Point mutations in a minibinder against Enterocloster shikimate kinase

The target is shikimate kinase from Enterocloster.

Target sequence: MIIAGFSGIGKTTFCQKVENAVDFGCMPFKYSNFDKLLASGRPVESFKASLELDFIFGWEFSYRDAILDYHRQNPQAYLIIPSVERVLEDLGQAGVPYVLCYPETGARQEYLRRFKSRGNSPDFIDIFIGGWDNWMESLRKDSCGIHIEMKPHQYLLDLKDPIDRLAPLTSTLPPDPRSAAAPEAPI

Starting binder sequence: MKEKDLRRIIKKEGIPKEFNKPIEKYLPELLAKLDRFEKEYPGDDKGAYYVIDDFVLDIILAQ

Structure prediction before any mutation:
């Protein structure tokens, strides 16, 4: 099961509490030196915002391939990924099924509370809360995923049962990379 | 990439206004990254937009 999710929905707690859930973040694919810097024992904050990270242009294609390879080898696993527009577009073009979880637009104040509570910076809040309507509109426009619009009180773990009911739609990945998606979606 | 070229891309591709503060704060670092991108992918304004988007979000997501 591939689950893409917006920031603050509870991806970390889901991975901590759900067996076979993997936080399959994109950072090791974005930066050629990420694993080296992580292994150095330095705080992630000290190098995440720095010039020490060596960006890999075109990283999203390698990330897509890694998602597919992991999913094929571990079809029972929950792969938790960020809701990055380019990554979702690549998955959609490859015909890869995913569930997309994001808050309803009316959840803005709850997510402001979550971001402040977890210590996110004023700059983080300006980006995600200041641009809230645009972020939610962009996610609603995603044409390839199975959407779950989350109520303000919900976390990703609360959605496990609804998500598991979608497994017949998302657990049978074709063995070859198809350029043509099915013309009509079941839902 | 020059600052004027960055301003052209911001206007053309519609970079969100919420990105302006991080862009100004880290402008030399961003221009250096875009200069490296431009050498590898000359004239790819959409690719440059993604480099700007990634740069801002990765700095901000450092919490």
């Amino acid at each position: 099961m591939i689950i893409a999710g917006f920031s603050g929905i509870g991806k970390t707690t889901f991975c901590q509490k759900v067996e076979n859930a993997v936080d399959f973040g994109c950072m090791p694919f974005k930066y050629s030196n990420f694993d080296k810097l992580l292994a150095s024992g330095r705080p992630v904050e000290s190098f995440k915002a720095s010039l020490e990270l060596d960006f890999i242009f075109g990283w999203e294609f390698s990330y897509r391939d890694a998602i597919l390879d992991y999913h094929r080898q571990n079809p029972q696993a929950y792969l938790i990924i960020p809701s990055v527009e380019r990554v979702l577009e690549d998955l959609g073009q490859a015909g890869v099924p995913y569930v997309l979880c994001y808050p309803e637009t009316g959840a803005r104040q709850e997510y402001l509370r979550r971001f402040k509570s977890r210590g996110n910076s004023p700059d983080f809040i300006d980006i995600f809360i200041g641009g809230w309507d645009n972020w939610m509109e962009s996610l609603r426009k995603d044409s390839c995923g199975i959407h779950i619009e989350m109520k303000p009180h919900q976390y990703l773990l609360d959605l496990k049962d609804p998500i598991d009911r979608l497994a017949p739609l998302t657990s049978t990945l074709p063995p070859d990379p198809r350029s043509a998606a099915a013309p009509e979606a079941p839902i | 990439m020059k600052e004027k070229d960055l301003r052209r891309i911001i206007k053309k591709e519609g970079i969100p206004k919420e990105f302006n503060k991080p862009i100004e704060k880290y402008l030399p670092e961003l221009l250096a990254k875009l200069d490296r991108f431009e050498k590898e992918y000359p004239g790819d304004d959409k690719g440059a937009y993604y480099v700007i988007d990634d740069f801002v979000l990765d700095i901000i997501l450092a919490q």

All structures and binding effects described here are computed predictions, not measurements.

The mutant D54S+L57P+A62I is predicted to be deleterious relative to the starting binder. Originally, binder Asp54 forms salt bridges with target Lys30 and Arg86 and a hydrogen bond with Trp59. Binder Leu57 lies against target Phe128 and Trp135, and binder Ala62 against target Lys48. The mutant cannot be placed reliably, but serine removes a paired charge and proline probably distorts helix 3.

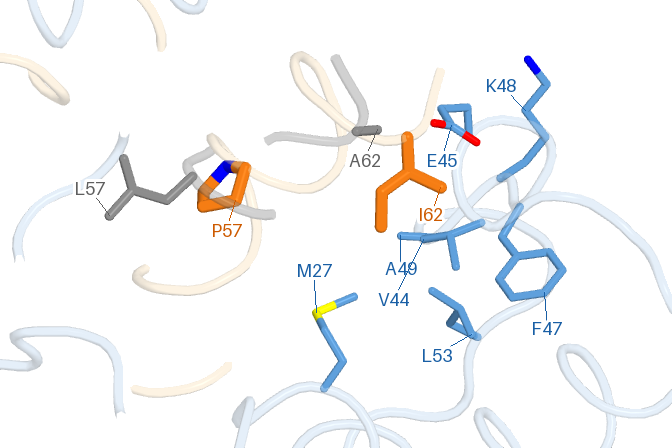
A62I and L57P near target Met27, Lys48 and Ala49, with old side chains gray, new ones orange and target residues blue. Throughout, dashed lines are the polar contacts of just the one model drawn; the text follows the consensus of the predictions, so the two can differ.

Y50Q+I59W+I60K is predicted to be harmful. In helix 3 of the parent sequence, Tyr50 rests on target Arg86, Ile59 has no stable partner, and Ile60 meets target Asp123, Phe124 and Ile127. The mutant's binding mode is uncertain. Lysine may suit this largely nonpolar patch poorly, although the other mutations could also contribute.

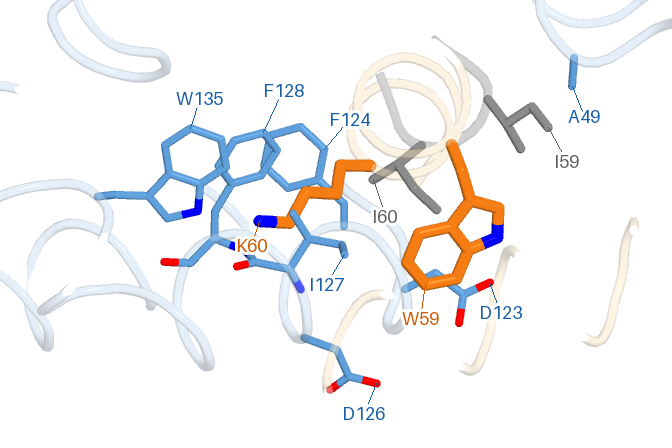
I60K and I59W overlaid on the parent's pose, near target Ala49, Phe124 and Ile127.

For R36K+Q63F, the predicted effect is deleterious. Binder Arg36, in helix 2, hydrogen-bonds to the backbone of target Phe55 and lies against Phe57, while the binder's terminal Gln63 only grazes the target. No dependable complex emerges for the mutant, so it is only an inference that the shorter lysine cannot replace arginine's hydrogen bond.

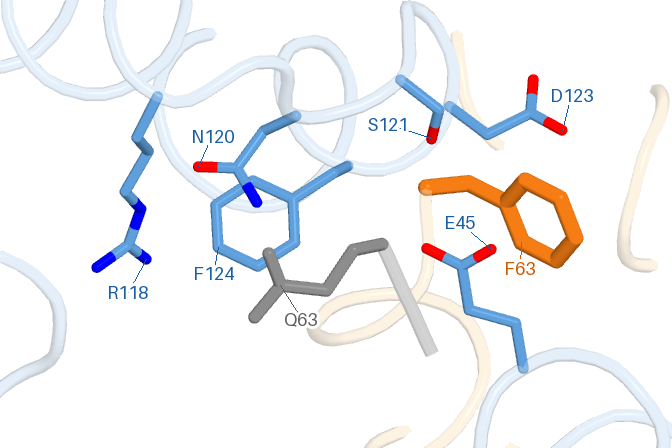
Q63F overlaid on the parent's pose, near target Glu45, Ser121 and Phe124.

K33L+I60V is predicted to be strongly beneficial. In binder helix 2, Lys33 touches target Phe55, whereas Leu33 reaches Phe57 as well, offering these aromatic rings a nonpolar partner. Binder Val60 keeps isoleucine's contacts with target Asp123, Phe124 and Ile127, and binder Pro22 now meets Asp123 too. The smaller valine may let the helices settle closer, but neither mutation is tested alone. Both enter the parent sequence.

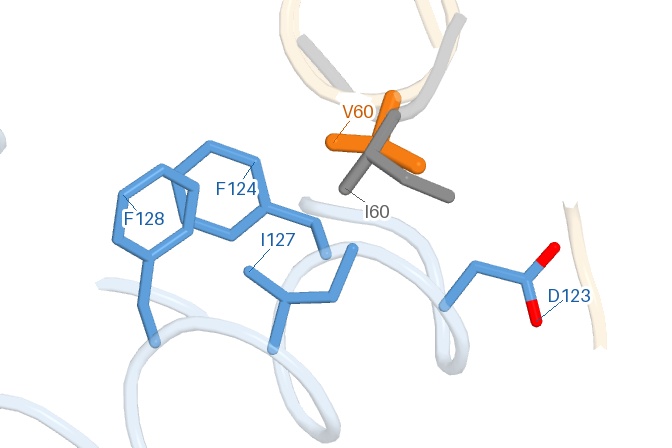
I60V beside target Asp123, Phe124, Ile127 and Phe128.

The mutant D44N+Y49K+L61N is predicted to be helpful. Binder Asn44, in a loop, brushes target Pro186, while position 49 has no steady contact before or after. Binder Asn61 retains leucine's contact with target Phe124 but loses Phe128. Elsewhere, binder Phe37 and Tyr41 gain contact with target Pro186, and binder Tyr50 with target Ile187. The mutated residues themselves explain little, so the benefit may be indirect. All three mutations are carried forward.

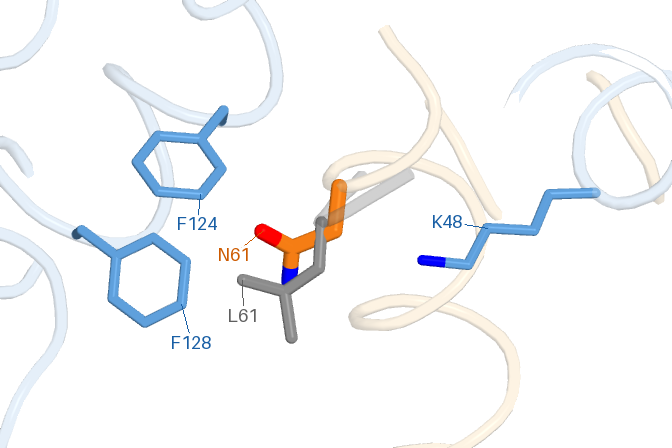
L61N beside target Lys48, Phe124 and Phe128.

E18I+Q63E is predicted to be harmful compared with this updated parent sequence. Binder Glu18, in helix 2, spans target Asp126, Ile127 and Gly130, but isoleucine reaches only Ile127. Binder Gln63, which by now hydrogen-bonds to target Ser121, becomes a glutamate with no lasting partner. Either loss could account for the result.

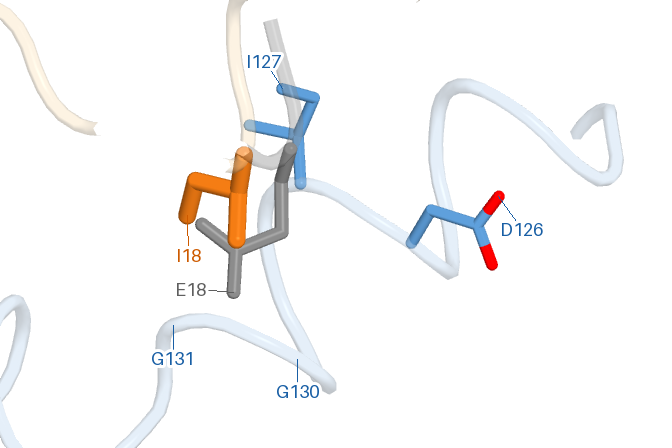
E18I beside target Asp126, Ile127, Gly130 and Gly131.

Combining R36K+V60I is predicted to be deleterious. Binder Lys36 still lies against target Phe57 but lacks arginine's hydrogen bond to the Phe55 backbone. Binder Ile60 touches the same residues as valine, yet the bond from binder Gln63 to target Ser121 disappears. Both mutants containing R36K fare worse, which suggests a role for arginine, though the extra bulk at position 60 may also matter.

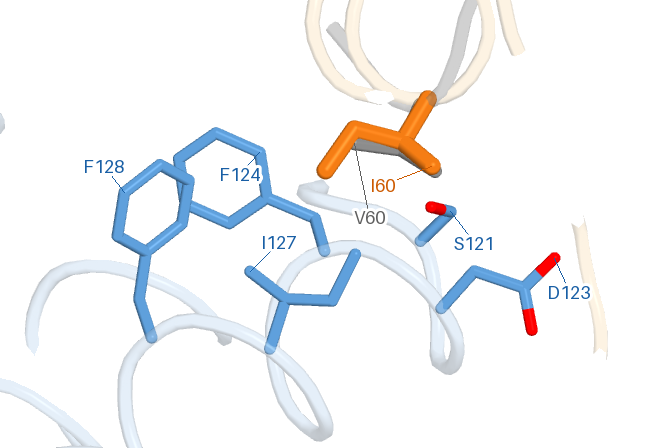
V60I beside target Ser121, Asp123, Phe124 and Ile127.

E18Y+E29I+D54G is predicted to be very harmful. Binder Tyr18 keeps target Ile127 and shifts toward Gly131, Asn134 and Trp135, while binder Ile29 meets target Leu51 as glutamate does. Binder Gly54 gives up the salt bridges to target Lys30 and Arg86 and the hydrogen bond to Trp59. New polar contacts appear elsewhere, but binder Tyr26 and Ile59 leave target Leu51, and the bond to target Ser121 breaks. The missing carboxylate is a likely cause, and glycine also tends to weaken helices.

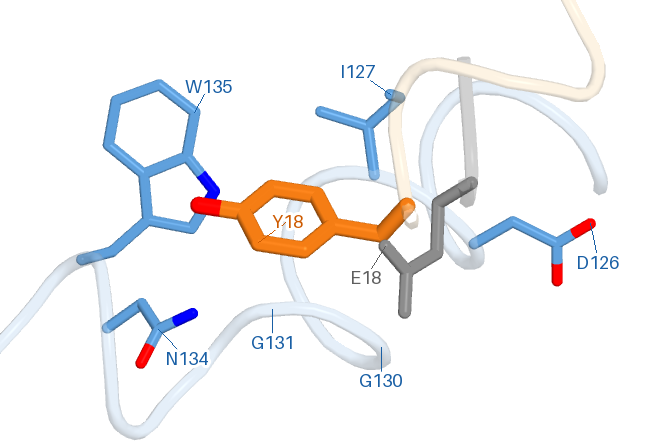
E18Y beside target Ile127, Gly131, Asn134 and Trp135.

For F37K+E40D+N44R, the prediction is a strongly deleterious effect. Binder Phe37, in helix 2, covers target Phe57 and Pro186; lysine instead forms a salt bridge with the target's Asp54 and a hydrogen bond to its Phe55 backbone. Binder Asp40 stays on target Phe57 and Arg44 skims it, but binder Leu33 and Arg36 lose that ring, and Arg36 loses its backbone bond. The new polar contacts apparently cannot compensate for the disrupted packing around target Phe57.

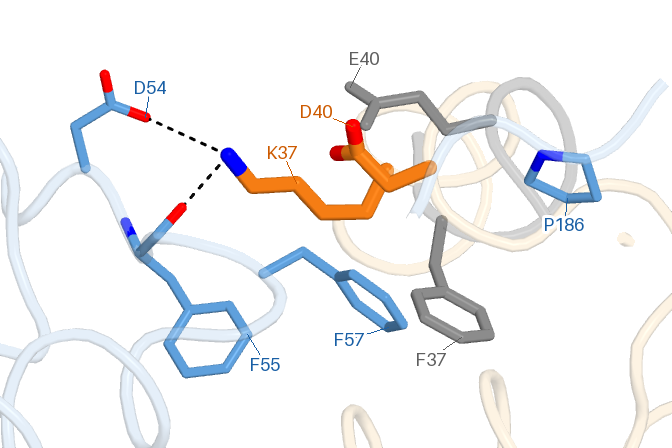
F37K and E40D beside target Asp54, Phe55, Phe57 and Pro186.

V56L+D58E+A62K, all in helix 3, is predicted to be highly deleterious. In the parent sequence, Asp58 pairs with target Lys30 and hydrogen-bonds to Tyr31. Binder Val56 lightly contacts target Ile127, and binder Ala62 sits against target Lys48. The mutant has no trustworthy placement. Glutamate may be too long for the original polar geometry, and the new lysine may be repelled by target Lys48.

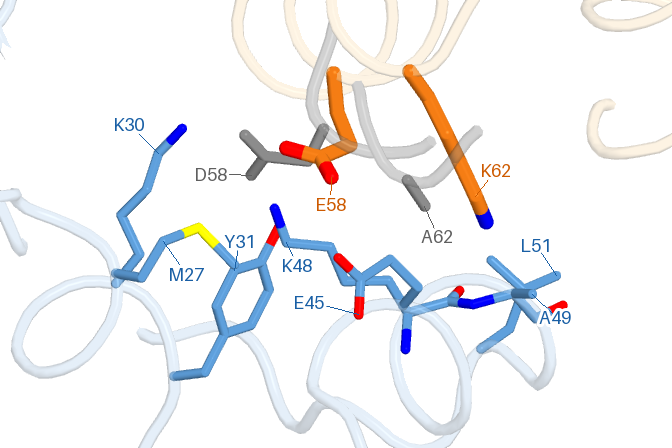
D58E and A62K overlaid on the parent's pose, near target Lys30, Tyr31 and Lys48.

The mutant R36P+D58N is predicted to be severely harmful. Binder Pro36 remains against target Phe57, but it cannot donate a hydrogen bond to the Phe55 backbone and may bend helix 2. Binder Asn58 still touches target Tyr31, without the hydrogen bond to it or the salt bridge to Lys30. Asparagine is about the size of aspartate, so charge may be what matters here, although the proline confounds the comparison.

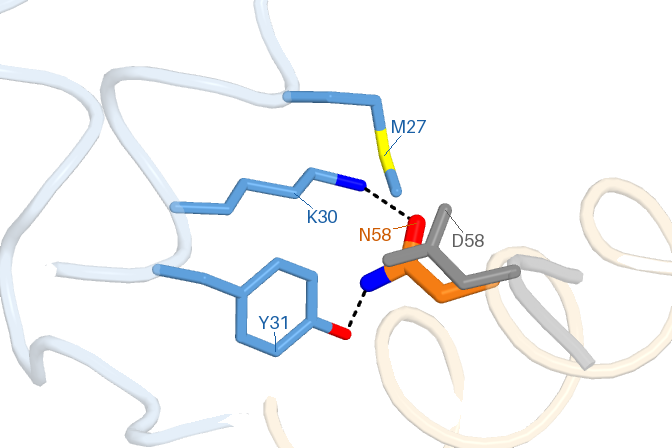
D58N beside target Met27, Lys30 and Tyr31.

E18R+V51T+N61R is predicted to be strongly deleterious. The mutant's position on the target is unresolved, leaving the parent's contacts as the only guide. Binder Arg18 reverses a charge beside target Asp126 and Ile127, binder Thr51 adds a hydroxyl where valine meets target Phe57, and binder Arg61 brings a bulky charge toward target Phe124. Each could disturb packing against a nonpolar side chain.

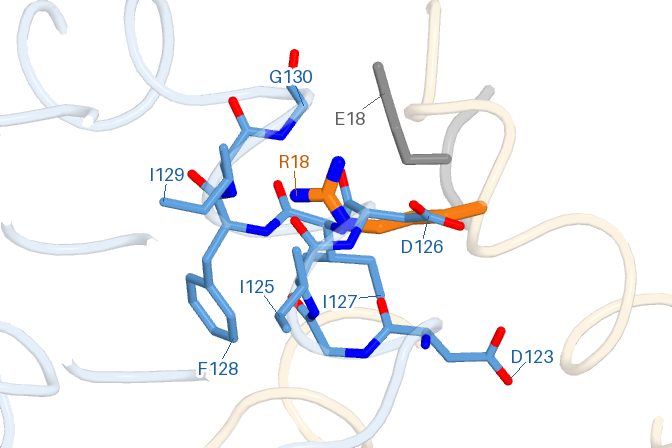
E18R overlaid on the parent's pose, near target Asp126, Ile127 and Gly130.

With P22A+D54P+F55H, the predicted effect is very harmful. In the parent sequence, Pro22 touches target Asp123, and the binder's Phe55 touches target Leu51. The mutant yields no reliable arrangement. Proline at binder position 54 is a plausible cause, since it removes the charged partner of target Lys30 and Arg86 and probably interrupts helix 3.

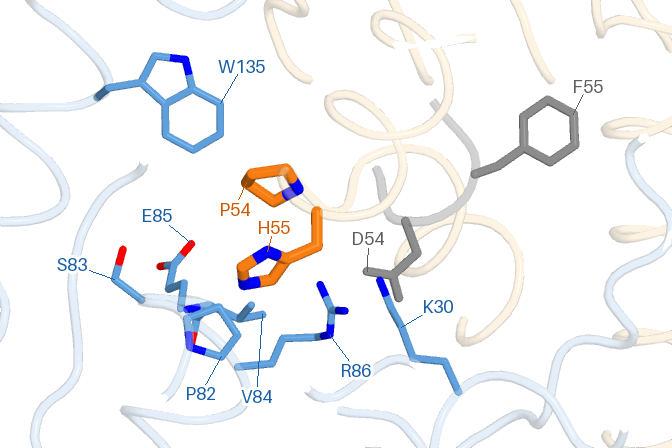
D54P and F55H overlaid on the parent's pose, near target Lys30, Arg86 and Trp135.

K21R+P22V+Y41F is predicted to be beneficial. Binder Lys21 pairs with target Asp123, whereas arginine's broader charged group also engages Asp126. Binder Val22 preserves the contact with target Asp123 and may suit helix 2 better than proline. In the binder's loop, Phe41 keeps target Phe57 and Pro186 but leaves Ala185. Binder Asp58 gains packing against target Lys30, while some contacts lapse, including binder Asn61 with target Phe124. The individual contributions are unresolved, and all three mutations join the parent sequence.

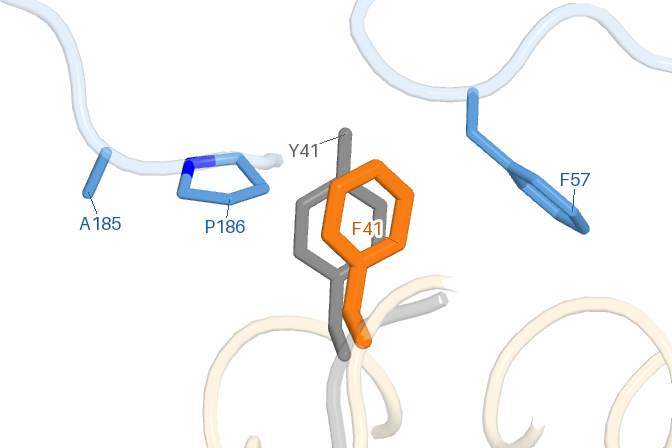
Y41F beside target Phe57, Ala185 and Pro186.

R21K+F37H+F41Y is predicted to be neutral and is not carried forward. Binder Lys21 keeps target Asp123 but loses Asp126. Binder His37 and Tyr41 both stay on target Phe57 while releasing Ile187 and Pro186, respectively. These lost contacts thus seem dispensable. Reversing two of the preceding mutations hints that Val22 matters, although F37H prevents a clean test.

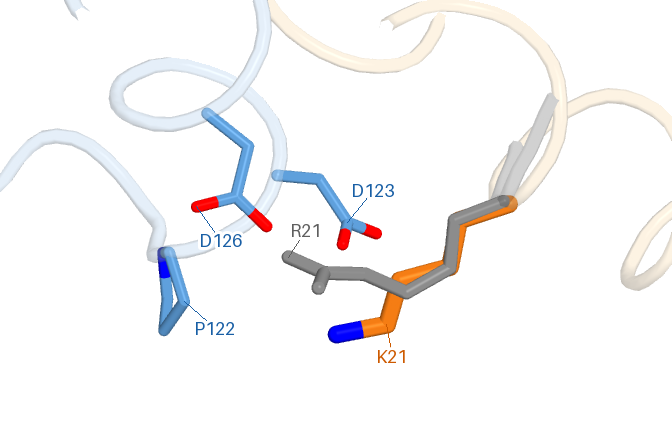
R21K beside target Pro122, Asp123 and Asp126.

The mutant Y26I+F55T is predicted to be harmless, with no clear gain, so the parent sequence stands. Binder Ile26 loses tyrosine's contact with target Leu51, and binder Thr55 trades contact with target Ser50 for a faint approach to the target's Tyr31 and Phe55. New contacts from binder Val51 to target Phe55 and from binder Ile59 to target Ala49 may compensate.

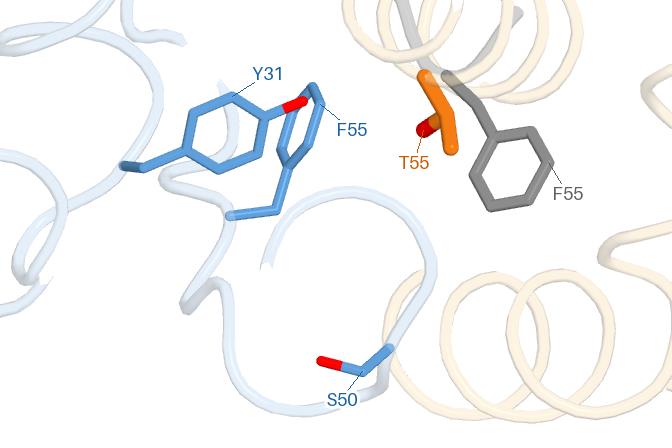
Binder mutation F55T beside target Tyr31, Ser50 and Phe55.

For K25N+N44L, the predicted effect is neutral, and the parent sequence is retained. Binder Asn25 loses lysine's salt bridge to target Asp123, and binder Leu44 loses asparagine's slight contact with target Pro186 and Ile187. The salt bridge may be redundant because binder Arg21 pairs with the same aspartate.

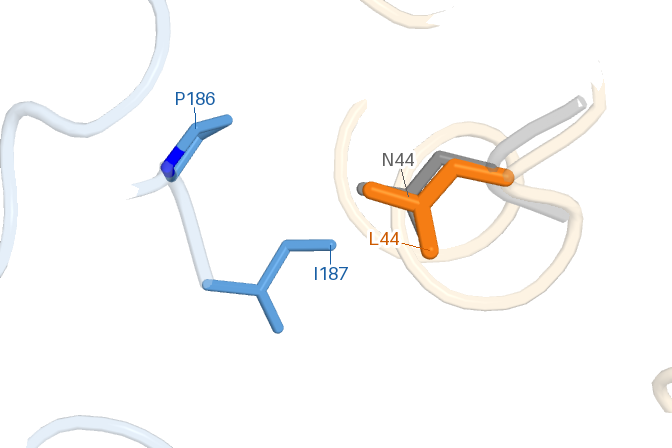
N44L beside target Pro186 and Ile187.

The best design overall carries K21R+P22V+K33L+Y41F+D44N+Y49K+I60V+L61N. It is predicted to bind far better than the starting binder, and its interface is modelled with confidence.

Final binder sequence: MKEKDLRRIIKKEGIPKEFNRVIEKYLPELLALLDRFEKEFPGNDKGAKYVIDDFVLDIVNAQ

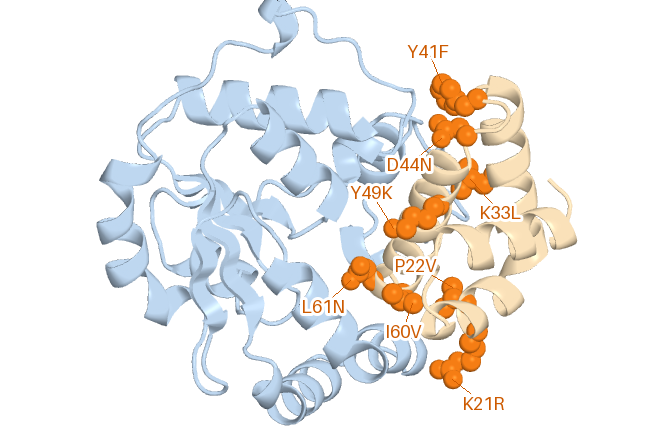
The final complex, with the target pale blue, the binder pale orange and side chains that differ from the start as orange spheres.

The predictions favor a binder with short acidic side chains on helix 3: Asp54 facing target Lys30, Arg86 and Trp59, and Asp58 facing target Lys30 and Tyr31. Every mutant replacing either fares worse, though always alongside other mutations. Around target Phe55 and Phe57, the predictions favor nonpolar binder residues at 33 and 51, rings at 37 and 41, and Arg36 to reach the target backbone.

Along the target surface from Asp123 to Trp135, the favored binder has Leu57, a compact Val60, Glu18, Val22 and a positive residue at 21, with Gln63 bonding to nearby target Ser121. Binder positions 25, 26, 44 and 55 appear more tolerant. The predictions argue against prolines at binder positions 36, 54 and 57, and against positive charges at 37, 60 and 61, where the target presents nonpolar side chains.